The target was transcription elongation factor GreAB from Shewanella, possibly a single domain of it.

Target sequence: MPTKAQLMQQLQAMLSVQRQTALDAAQVAHNDATNEQSVAETQYDTIGLEAAYLAHGQSQRVADIDAILQQLASLLLRDFSSDDNIALTAIITLEGGMTCWLLPACGGYKLSNDNIIVITPQSPLGKKLDGAMVNDTLDDGRKIISIS

Starting binder sequence: SSSIIEELIEEIREKIRELIIKLIKLEKKLKAEDAEDDEEFAKRNFDIDEAIKEIIKYRRILRELFKILKEEQQ

Here is the predicted structure of the unmutated complex.
Amino acid sequence: MPTKAQLMQQLQAMLSVQRQTALDAAQVAHNDATNEQSVAETQYDTIGLEAAYLAHGQSQRVADIDAILQQLASLLLRDFSSDDNIALTAIITLEGGMTCWLLPACGGYKLSNDNIIVITPQSPLGKKLDGAMVNDTLDDGRKIISIS
Amino acid sequence: SSSIIEELIEEIREKIRELIIKLIKLEKKLKAEDAEDDEEFAKRNFDIDEAIKEIIKYRRILRELFKILKEEQQ
Repeated sequence: MPTKAQLMQQLQAMLSVQRQTALDAAQVAHNDATNEQSVAETQYDTIGLEAAYLAHGQSQRVADIDAILQQLASLLLRDFSSDDNIALTAIITLEGGMTCWLLPACGGYKLSNDNIIVITPQSPLGKKLDGAMVNDTLDDGRKIISIS
Repeated sequence: SSSIIEELIEEIREKIRELIIKLIKLEKKLKAEDAEDDEEFAKRNFDIDEAIKEIIKYRRILRELFKILKEEQQ
């Protein structure tokens, strides 16, 4: 099992790739919008409008991803024992083998070769886990096996 | 020939328009009050990335087609 620091680095790396994809798109759109050869061809006037839309939208996505990265960077990664209630940053194993990490963002992202899934407190499973304890049985019949 | 190149240019522009519409829909779904479905949130994020990559690819092809068209006019 990787450490929580290693898992967080993995998650941040995934977000950084997504950020770079959006940033590349914004740069391509900016170059298209300012290239007189592409923008000035009259029979293709809508190229500039498409580029402006893409540049704006992907600049916004970069900002959104940066906000998530800042939120994750501010988290204190706690160690949990079986006497603790489940709270943010807990890693939980459920009966049946599902392992999830309770985080405030990036719900559904998968880590550690898809062995760990991020769950947010706002999701149906996250609501059931938040505040629960090891050995509690969820209303879907799955028992909470471990916490770390 | 330039008429074939112009036809390809228009086909690529239509593909880009379709992808931008798809991207708008995906981005709207991502920002809606659908955050309670973690698996769908992740899927939408990765689908957005894929749509963006396709748009970049087609715009690069479009630039190459414009270069070919310009060279044929010389």

All structures and outcomes here came from computational prediction, and no binding was measured.

## Variant 1

Changing the binder's glutamate 36 to asparagine, asparagine 45 to leucine and lysine 53 to glutamate was predicted to be harmful. In the binder's second helix, Asn45 had hydrogen bonded to target Arg61 and rested against target Tyr109. Leucine, with no polar side-chain atoms, only grazed both, a plausible cost. Binder Glu53 gained a hydrogen bond to target Thr21, while loop position 36 stayed peripheral.

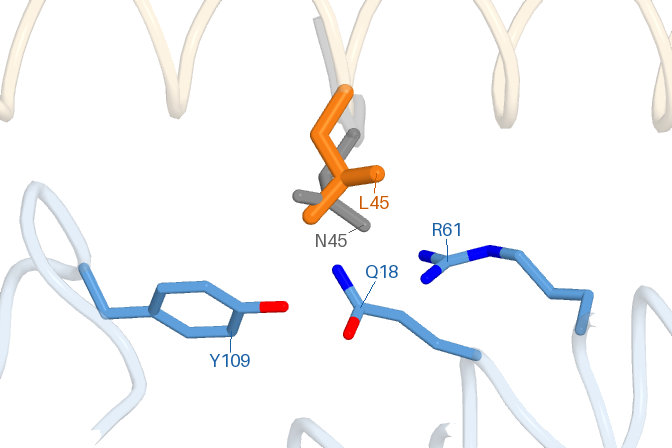
Asparagine 45 to leucine near target Gln18, Arg61 and Tyr109, with the old side chain gray, the new one orange and target residues blue. The close-ups each come from a single predicted structure, whose polar contacts are dashed; some don't hold up in repeat predictions, and the text doesn't count them.

## Variant 2

Isoleucine 52 to leucine, in the binder's second helix, was superior by the score and became the current lead. Leucine kept the contacts with target Thr21 and Gln58 and added Ala22, suggesting that branching farther from the backbone suited this helical surface. Nearby, binder Asp49 gave up its bonds to target Gln18 and Arg61 and hydrogen bonded to Thr21.

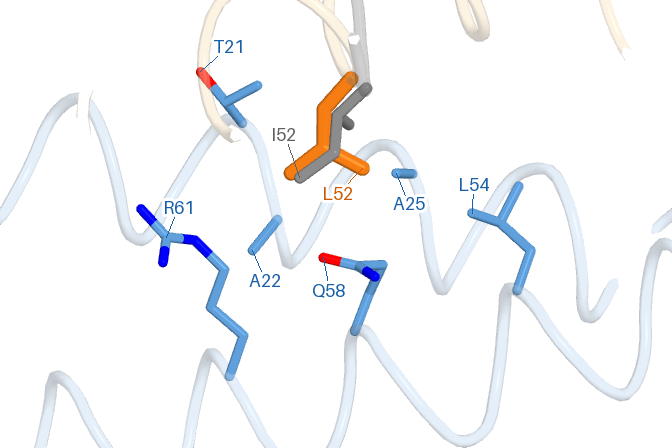
Isoleucine 52 to leucine, with target Thr21, Ala22 and Gln58.

## Variant 3

Three second-helix changes, aspartate 38 to tyrosine, phenylalanine 41 to leucine and arginine 63 to tyrosine, were predicted to be very harmful. Binder Tyr38 lay against target Gly107, Gly108, Ile117 and Ile119, without aspartate's hydrogen bonds to Thr120 and Ser123. Binder Leu41 lost the ring's contacts with target Cys106 and Tyr109, and position 63 lost its salt bridge to target Asp32. No single loss could be blamed.

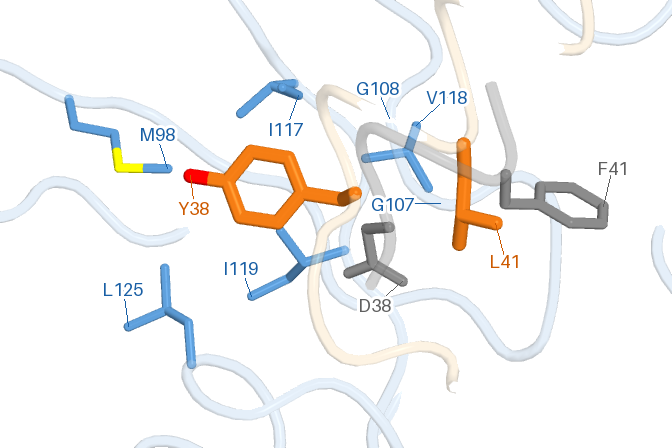
Aspartate 38 to tyrosine and phenylalanine 41 to leucine, with target Gly107, Gly108, Ile117 and Ile119.

## Variant 4

Alanine 35 to glycine, asparagine 45 to glutamine and arginine 59 to phenylalanine together appeared harmless in the prediction, and the current lead stood. In the binder's loop, Gly35 made a backbone hydrogen bond with target Gln122. Binder Gln45, still an amide, kept a hydrogen bond to target Arg61. Along the second helix, Phe59 covered target Val28, Asp32 and Ala51, perhaps offsetting the lost salt bridge to Asp32.

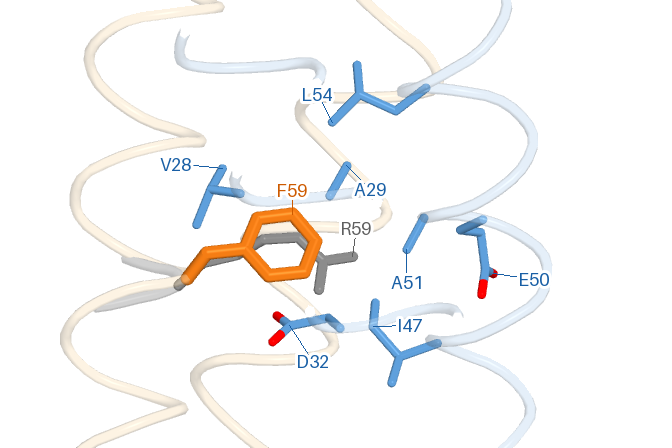
Arginine 59 to phenylalanine, with target Val28, Asp32 and Ala51.

## Variant 5

The variant with arginine 13 to isoleucine, glutamate 39 to methionine and alanine 42 to phenylalanine was inferior by the score. The binder's first helix lost the salt bridge from Arg13 to target Asp45, and Met39 in its second helix stayed marginal. Binder Phe42 touched target Gly108 and Tyr109, as alanine had. Its bulk may have crowded that strand, since neighboring binder Phe41 lost contact with Tyr109.

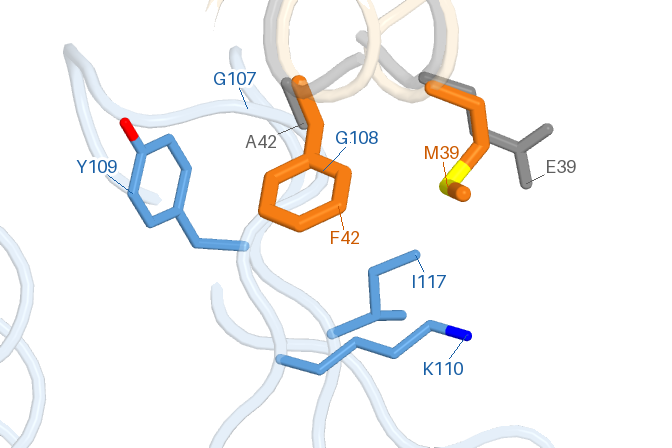
Alanine 42 to phenylalanine and glutamate 39 to methionine, with target Gly108, Tyr109 and Lys110.

## Variant 6

Glutamate 10 to arginine was predicted to be harmless but no improvement on the current lead. Either side chain only brushed target Tyr44 from the binder's first helix, so the reversed charge apparently had little to act on.

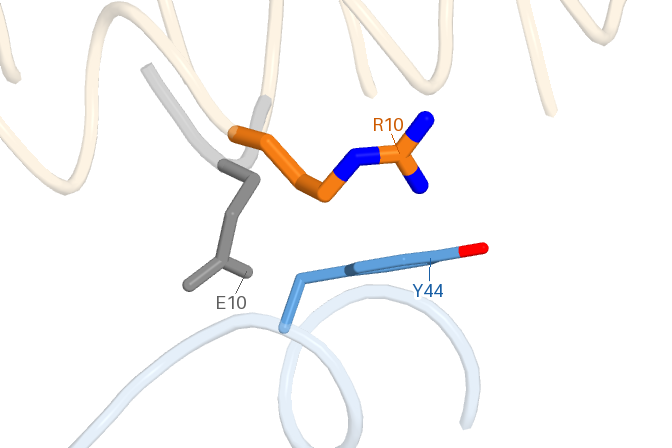
Glutamate 10 to arginine, with target Tyr44.

## Variant 7

Leucine 23 to arginine, in the binder's first helix, was predicted to be harmful. Leucine had skimmed target Leu54 and Gln58, whereas arginine pressed against Leu54 and Gly57 and hydrogen bonded to the Gly57 backbone. However, binder Glu27 lost its hydrogen bond to target Gln58, and more distant contacts also went. The new polar group may have disturbed more than it added.

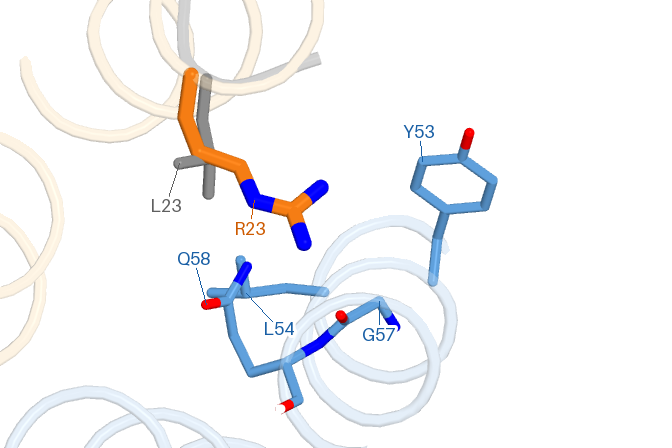
Leucine 23 to arginine, with target Leu54, Gly57 and Gln58.

## Variant 8

The score was essentially unchanged by glutamate 36 to lysine, aspartate 49 to threonine and phenylalanine 66 to arginine, so none was kept. The binder's loop traded a salt bridge with target Lys127 for a like-charge approach. In its second helix, Thr49 stayed against target Gln18 and Thr21 but hydrogen bonded to Arg61, and Arg66 found no stable partner. The contacts did not explain this tolerance.

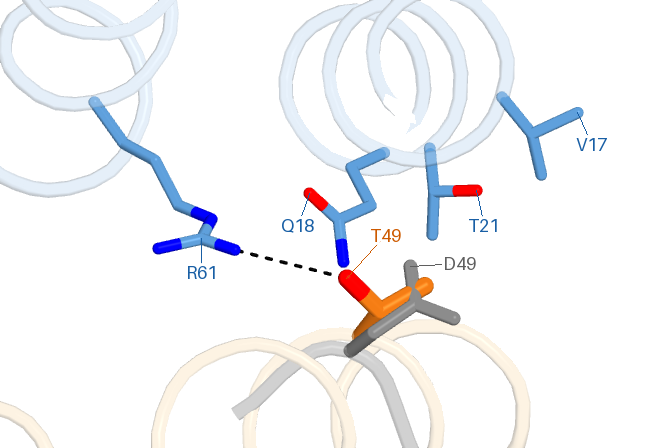
Aspartate 49 to threonine, with target Gln18, Thr21 and Arg61.

## Variant 9

On its own, phenylalanine 66 to arginine was predicted to be harmless, and the current lead remained. Near the end of the binder's second helix, the ring had leaned on target Glu41 and Tyr44. Arginine instead formed salt bridges with the target's Glu36 and Asp45, possibly a fair exchange on this acidic patch.

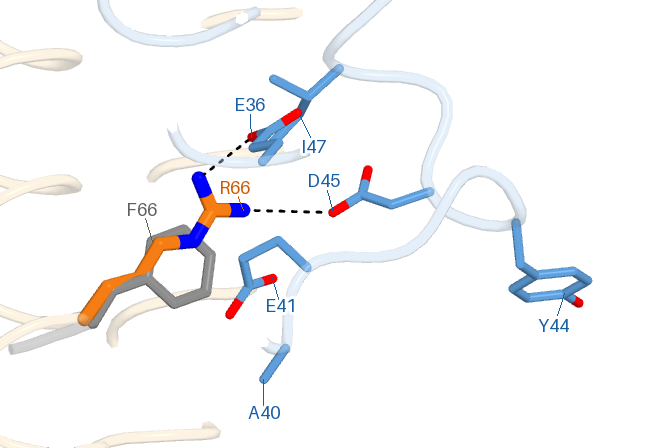
Phenylalanine 66 to arginine, with target Glu36, Glu41, Tyr44 and Asp45.

## Variant 10

Leucine 23 to isoleucine, phenylalanine 41 to tyrosine and isoleucine 56 to valine scored level with the current lead and were dropped. Binder Ile23 remained marginal, Tyr41 preserved the ring's contacts with target Cys106 and Tyr109, and second-helix Val56 met target Val28 as well as Asp24 and Ala25. Each change largely conserved the chemistry, which may explain the tie.

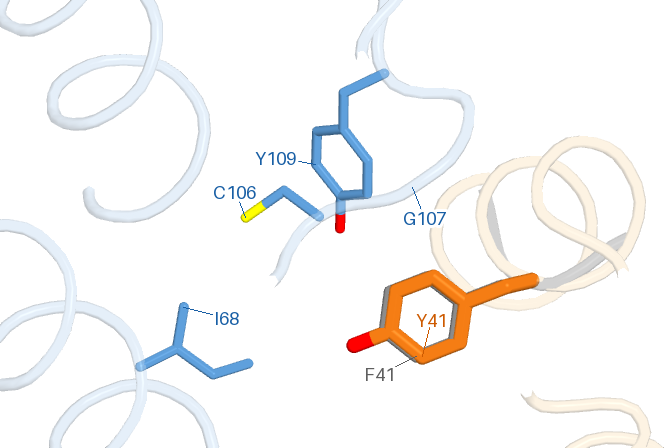
Phenylalanine 41 to tyrosine, with target Cys106 and Tyr109.

## Variant 11

Lysine 53 to arginine was neutral by the score and was not adopted. This second-helix binder position kept its positive charge and its faint contact with target Thr21, adding only a light touch on Val17.

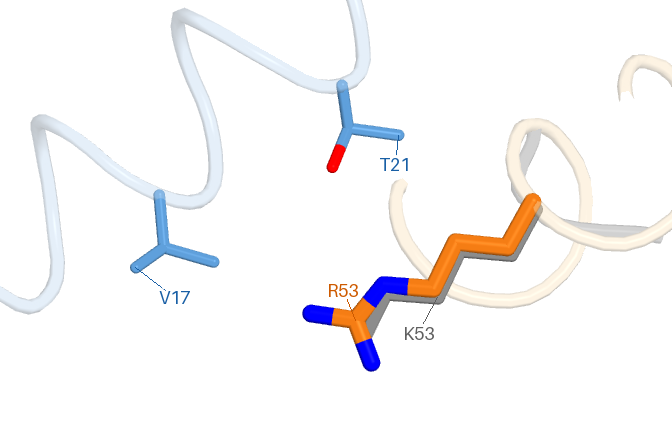
Lysine 53 to arginine, with target Val17 and Thr21.

## Variant 12

Combining arginine 13 to isoleucine, isoleucine 20 to methionine and leucine 69 to glycine was predicted to be helpful, and this variant became the current lead. On the binder's first helix, Ile13 exchanged the salt bridge to target Asp45 for nonpolar contact with Ile47 and kept Tyr44. The longer Met20 reached target Leu54 as well as Glu50. Gly69, late in the second helix, gave up contact with target Tyr44.

Better hydrophobic packing by the first helix was a plausible cause, though no change was isolated. Ile13 had also appeared in the inferior variant 5, so it did not ensure a gain.

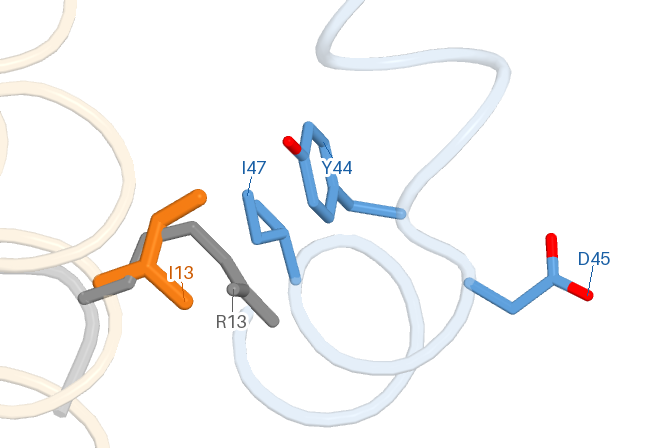
Arginine 13 to isoleucine, with target Tyr44, Asp45 and Ile47.

## Variant 13

Glutamate 10 to arginine, leucine 23 to asparagine and phenylalanine 66 to arginine proved inferior by the score. Binder Arg10 had no lasting contact, and Asn23 skimmed target Leu54 and Gln58 as leucine had. Binder Arg66 kept target Glu41 but lost Ser38 and Ile47, forming no salt bridges. Both arginines had been harmless in the previous lead, which cast some suspicion on a second polar replacement at 23.

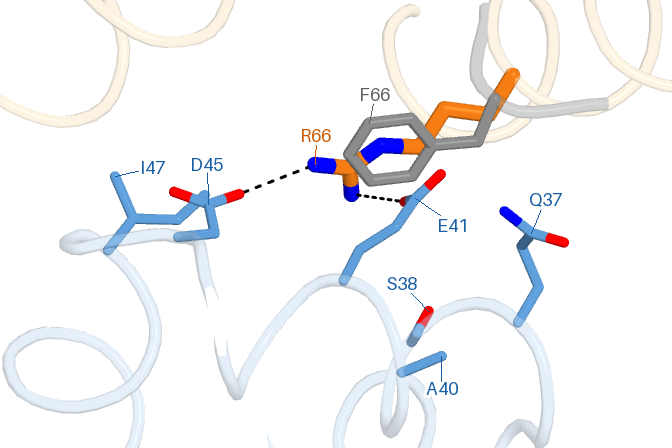
Phenylalanine 66 to arginine, with target Ser38, Glu41 and Ile47.

## Variant 14

Arginine 17 to lysine, leucine 30 to phenylalanine and isoleucine 48 to methionine were together predicted to be very harmful. The first two, in the binder's first helix, had little target contact before or after. In the second helix, Met48 loosened isoleucine's contact with target Arg61, while binder Leu52 lost target Thr21 and Ala22, and binder Phe41 lost Tyr109. That helix may have shifted, but the contacts did not reveal which change was responsible.

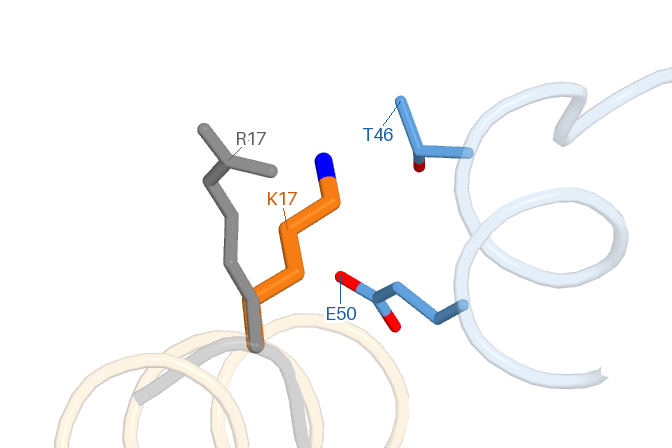
Arginine 17 to lysine, with target Thr46 and Glu50.

## Variant 15

The prediction found aspartate 38 to serine, aspartate 49 to glutamine and phenylalanine 66 to glutamate harmless, leaving the current lead in place. Binder Ser38 stayed beside target Gly107 but lost the hydrogen bonds to Thr120 and Ser123. New ones may have compensated, from binder Gln49 to target Gln18 and from binder Glu66 to target Ser38 and the Ala40 backbone. Losing Asp38's bonds was therefore unlikely to explain variant 3 alone.

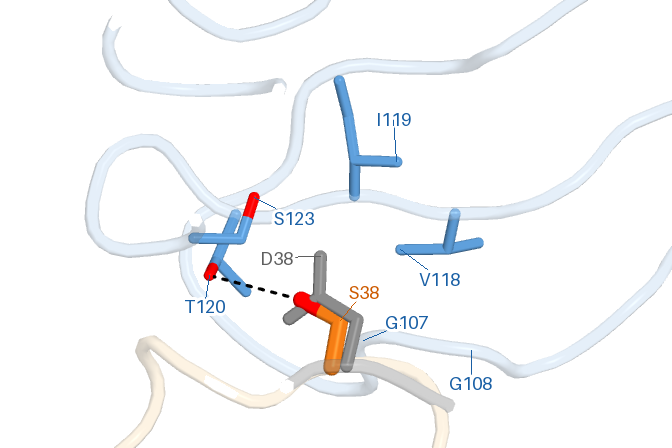
Aspartate 38 to serine, with target Gly107, Thr120 and Ser123.

## Variant 16

Arginine 17 to asparagine, phenylalanine 41 to isoleucine and lysine 53 to serine left the score about the same and were not kept. Binder positions 17 and 53 stayed at the fringe, near target Glu50 and Thr21 respectively. Binder Ile41 lost contact with target Tyr109, so a ring there seemed dispensable in this setting.

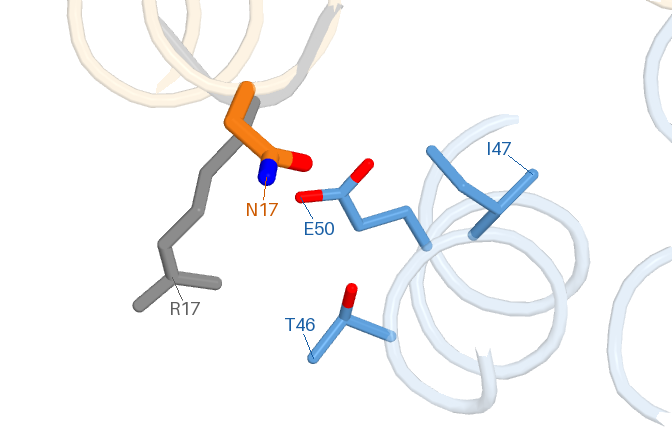
Arginine 17 to asparagine, with target Thr46, Ile47 and Glu50.

## Variant 17

Isoleucine 16 to leucine, in the binder's first helix, was predicted to be harmless, and the current lead was retained. Isoleucine had only grazed target Glu50 and leucine made no persistent contact, so little seemed to be at stake.

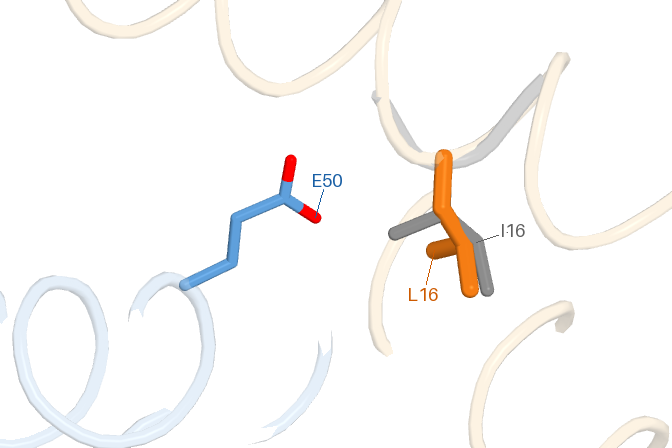
Isoleucine 16 to leucine, with target Glu50.

## The final design and the target's preferences

The best design was variant 12, carrying isoleucine 52 to leucine, arginine 13 to isoleucine, isoleucine 20 to methionine and leucine 69 to glycine. It was superior to the start by the score, with a confidently predicted interface.

Final binder sequence: SSSIIEELIEEIIEKIRELMIKLIKLEKKLKAEDAEDDEEFAKRNFDIDEALKEIIKYRRILRELFKIGKEEQQ

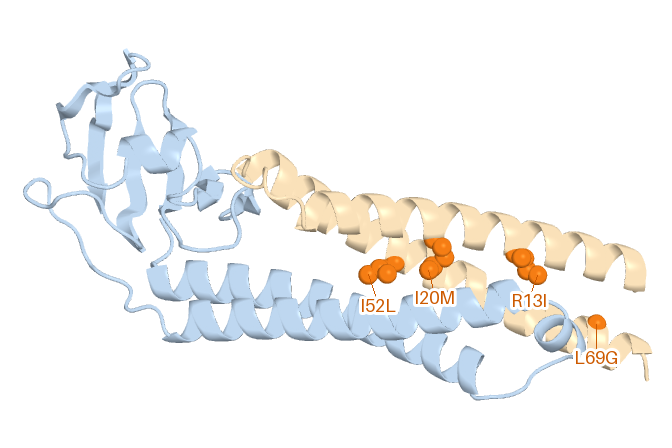
The whole final complex, with the target pale blue, the binder pale orange and side chains that differ from the start as orange spheres.

The binder's second helix carried most of the interface. The predictions favored leucine at 52 against target Thr21, Ala22 and Gln58, the only gain traced to a single change. They also favored designs with aliphatic residues at binder 48 and 56, facing target Arg61 and Ala25 respectively, a small residue at 42 against target Gly108 and Tyr109, and an amide at 45 for target Arg61. On the first helix, they favored nonpolar side chains at 13, against target Tyr44 and Ile47, and at 20, reaching target Leu54.

Binder Asp38 hydrogen bonded to target Thr120 and Ser123, and binder Arg59 and Arg63 paired with target Asp32. Serine at 38 and phenylalanine at 59 were tolerated, whereas Arg63 was replaced only in a much poorer variant. Binder positions 41, 49 and 66 accepted varied chemistry.

The clearest thing to avoid was arginine at binder 23, where the predictions favored an aliphatic residue. Less certainly, since each came with other changes, they disfavored bulky rings at 30, 38, 42 and 63, leucine at 45 and methionine at 48.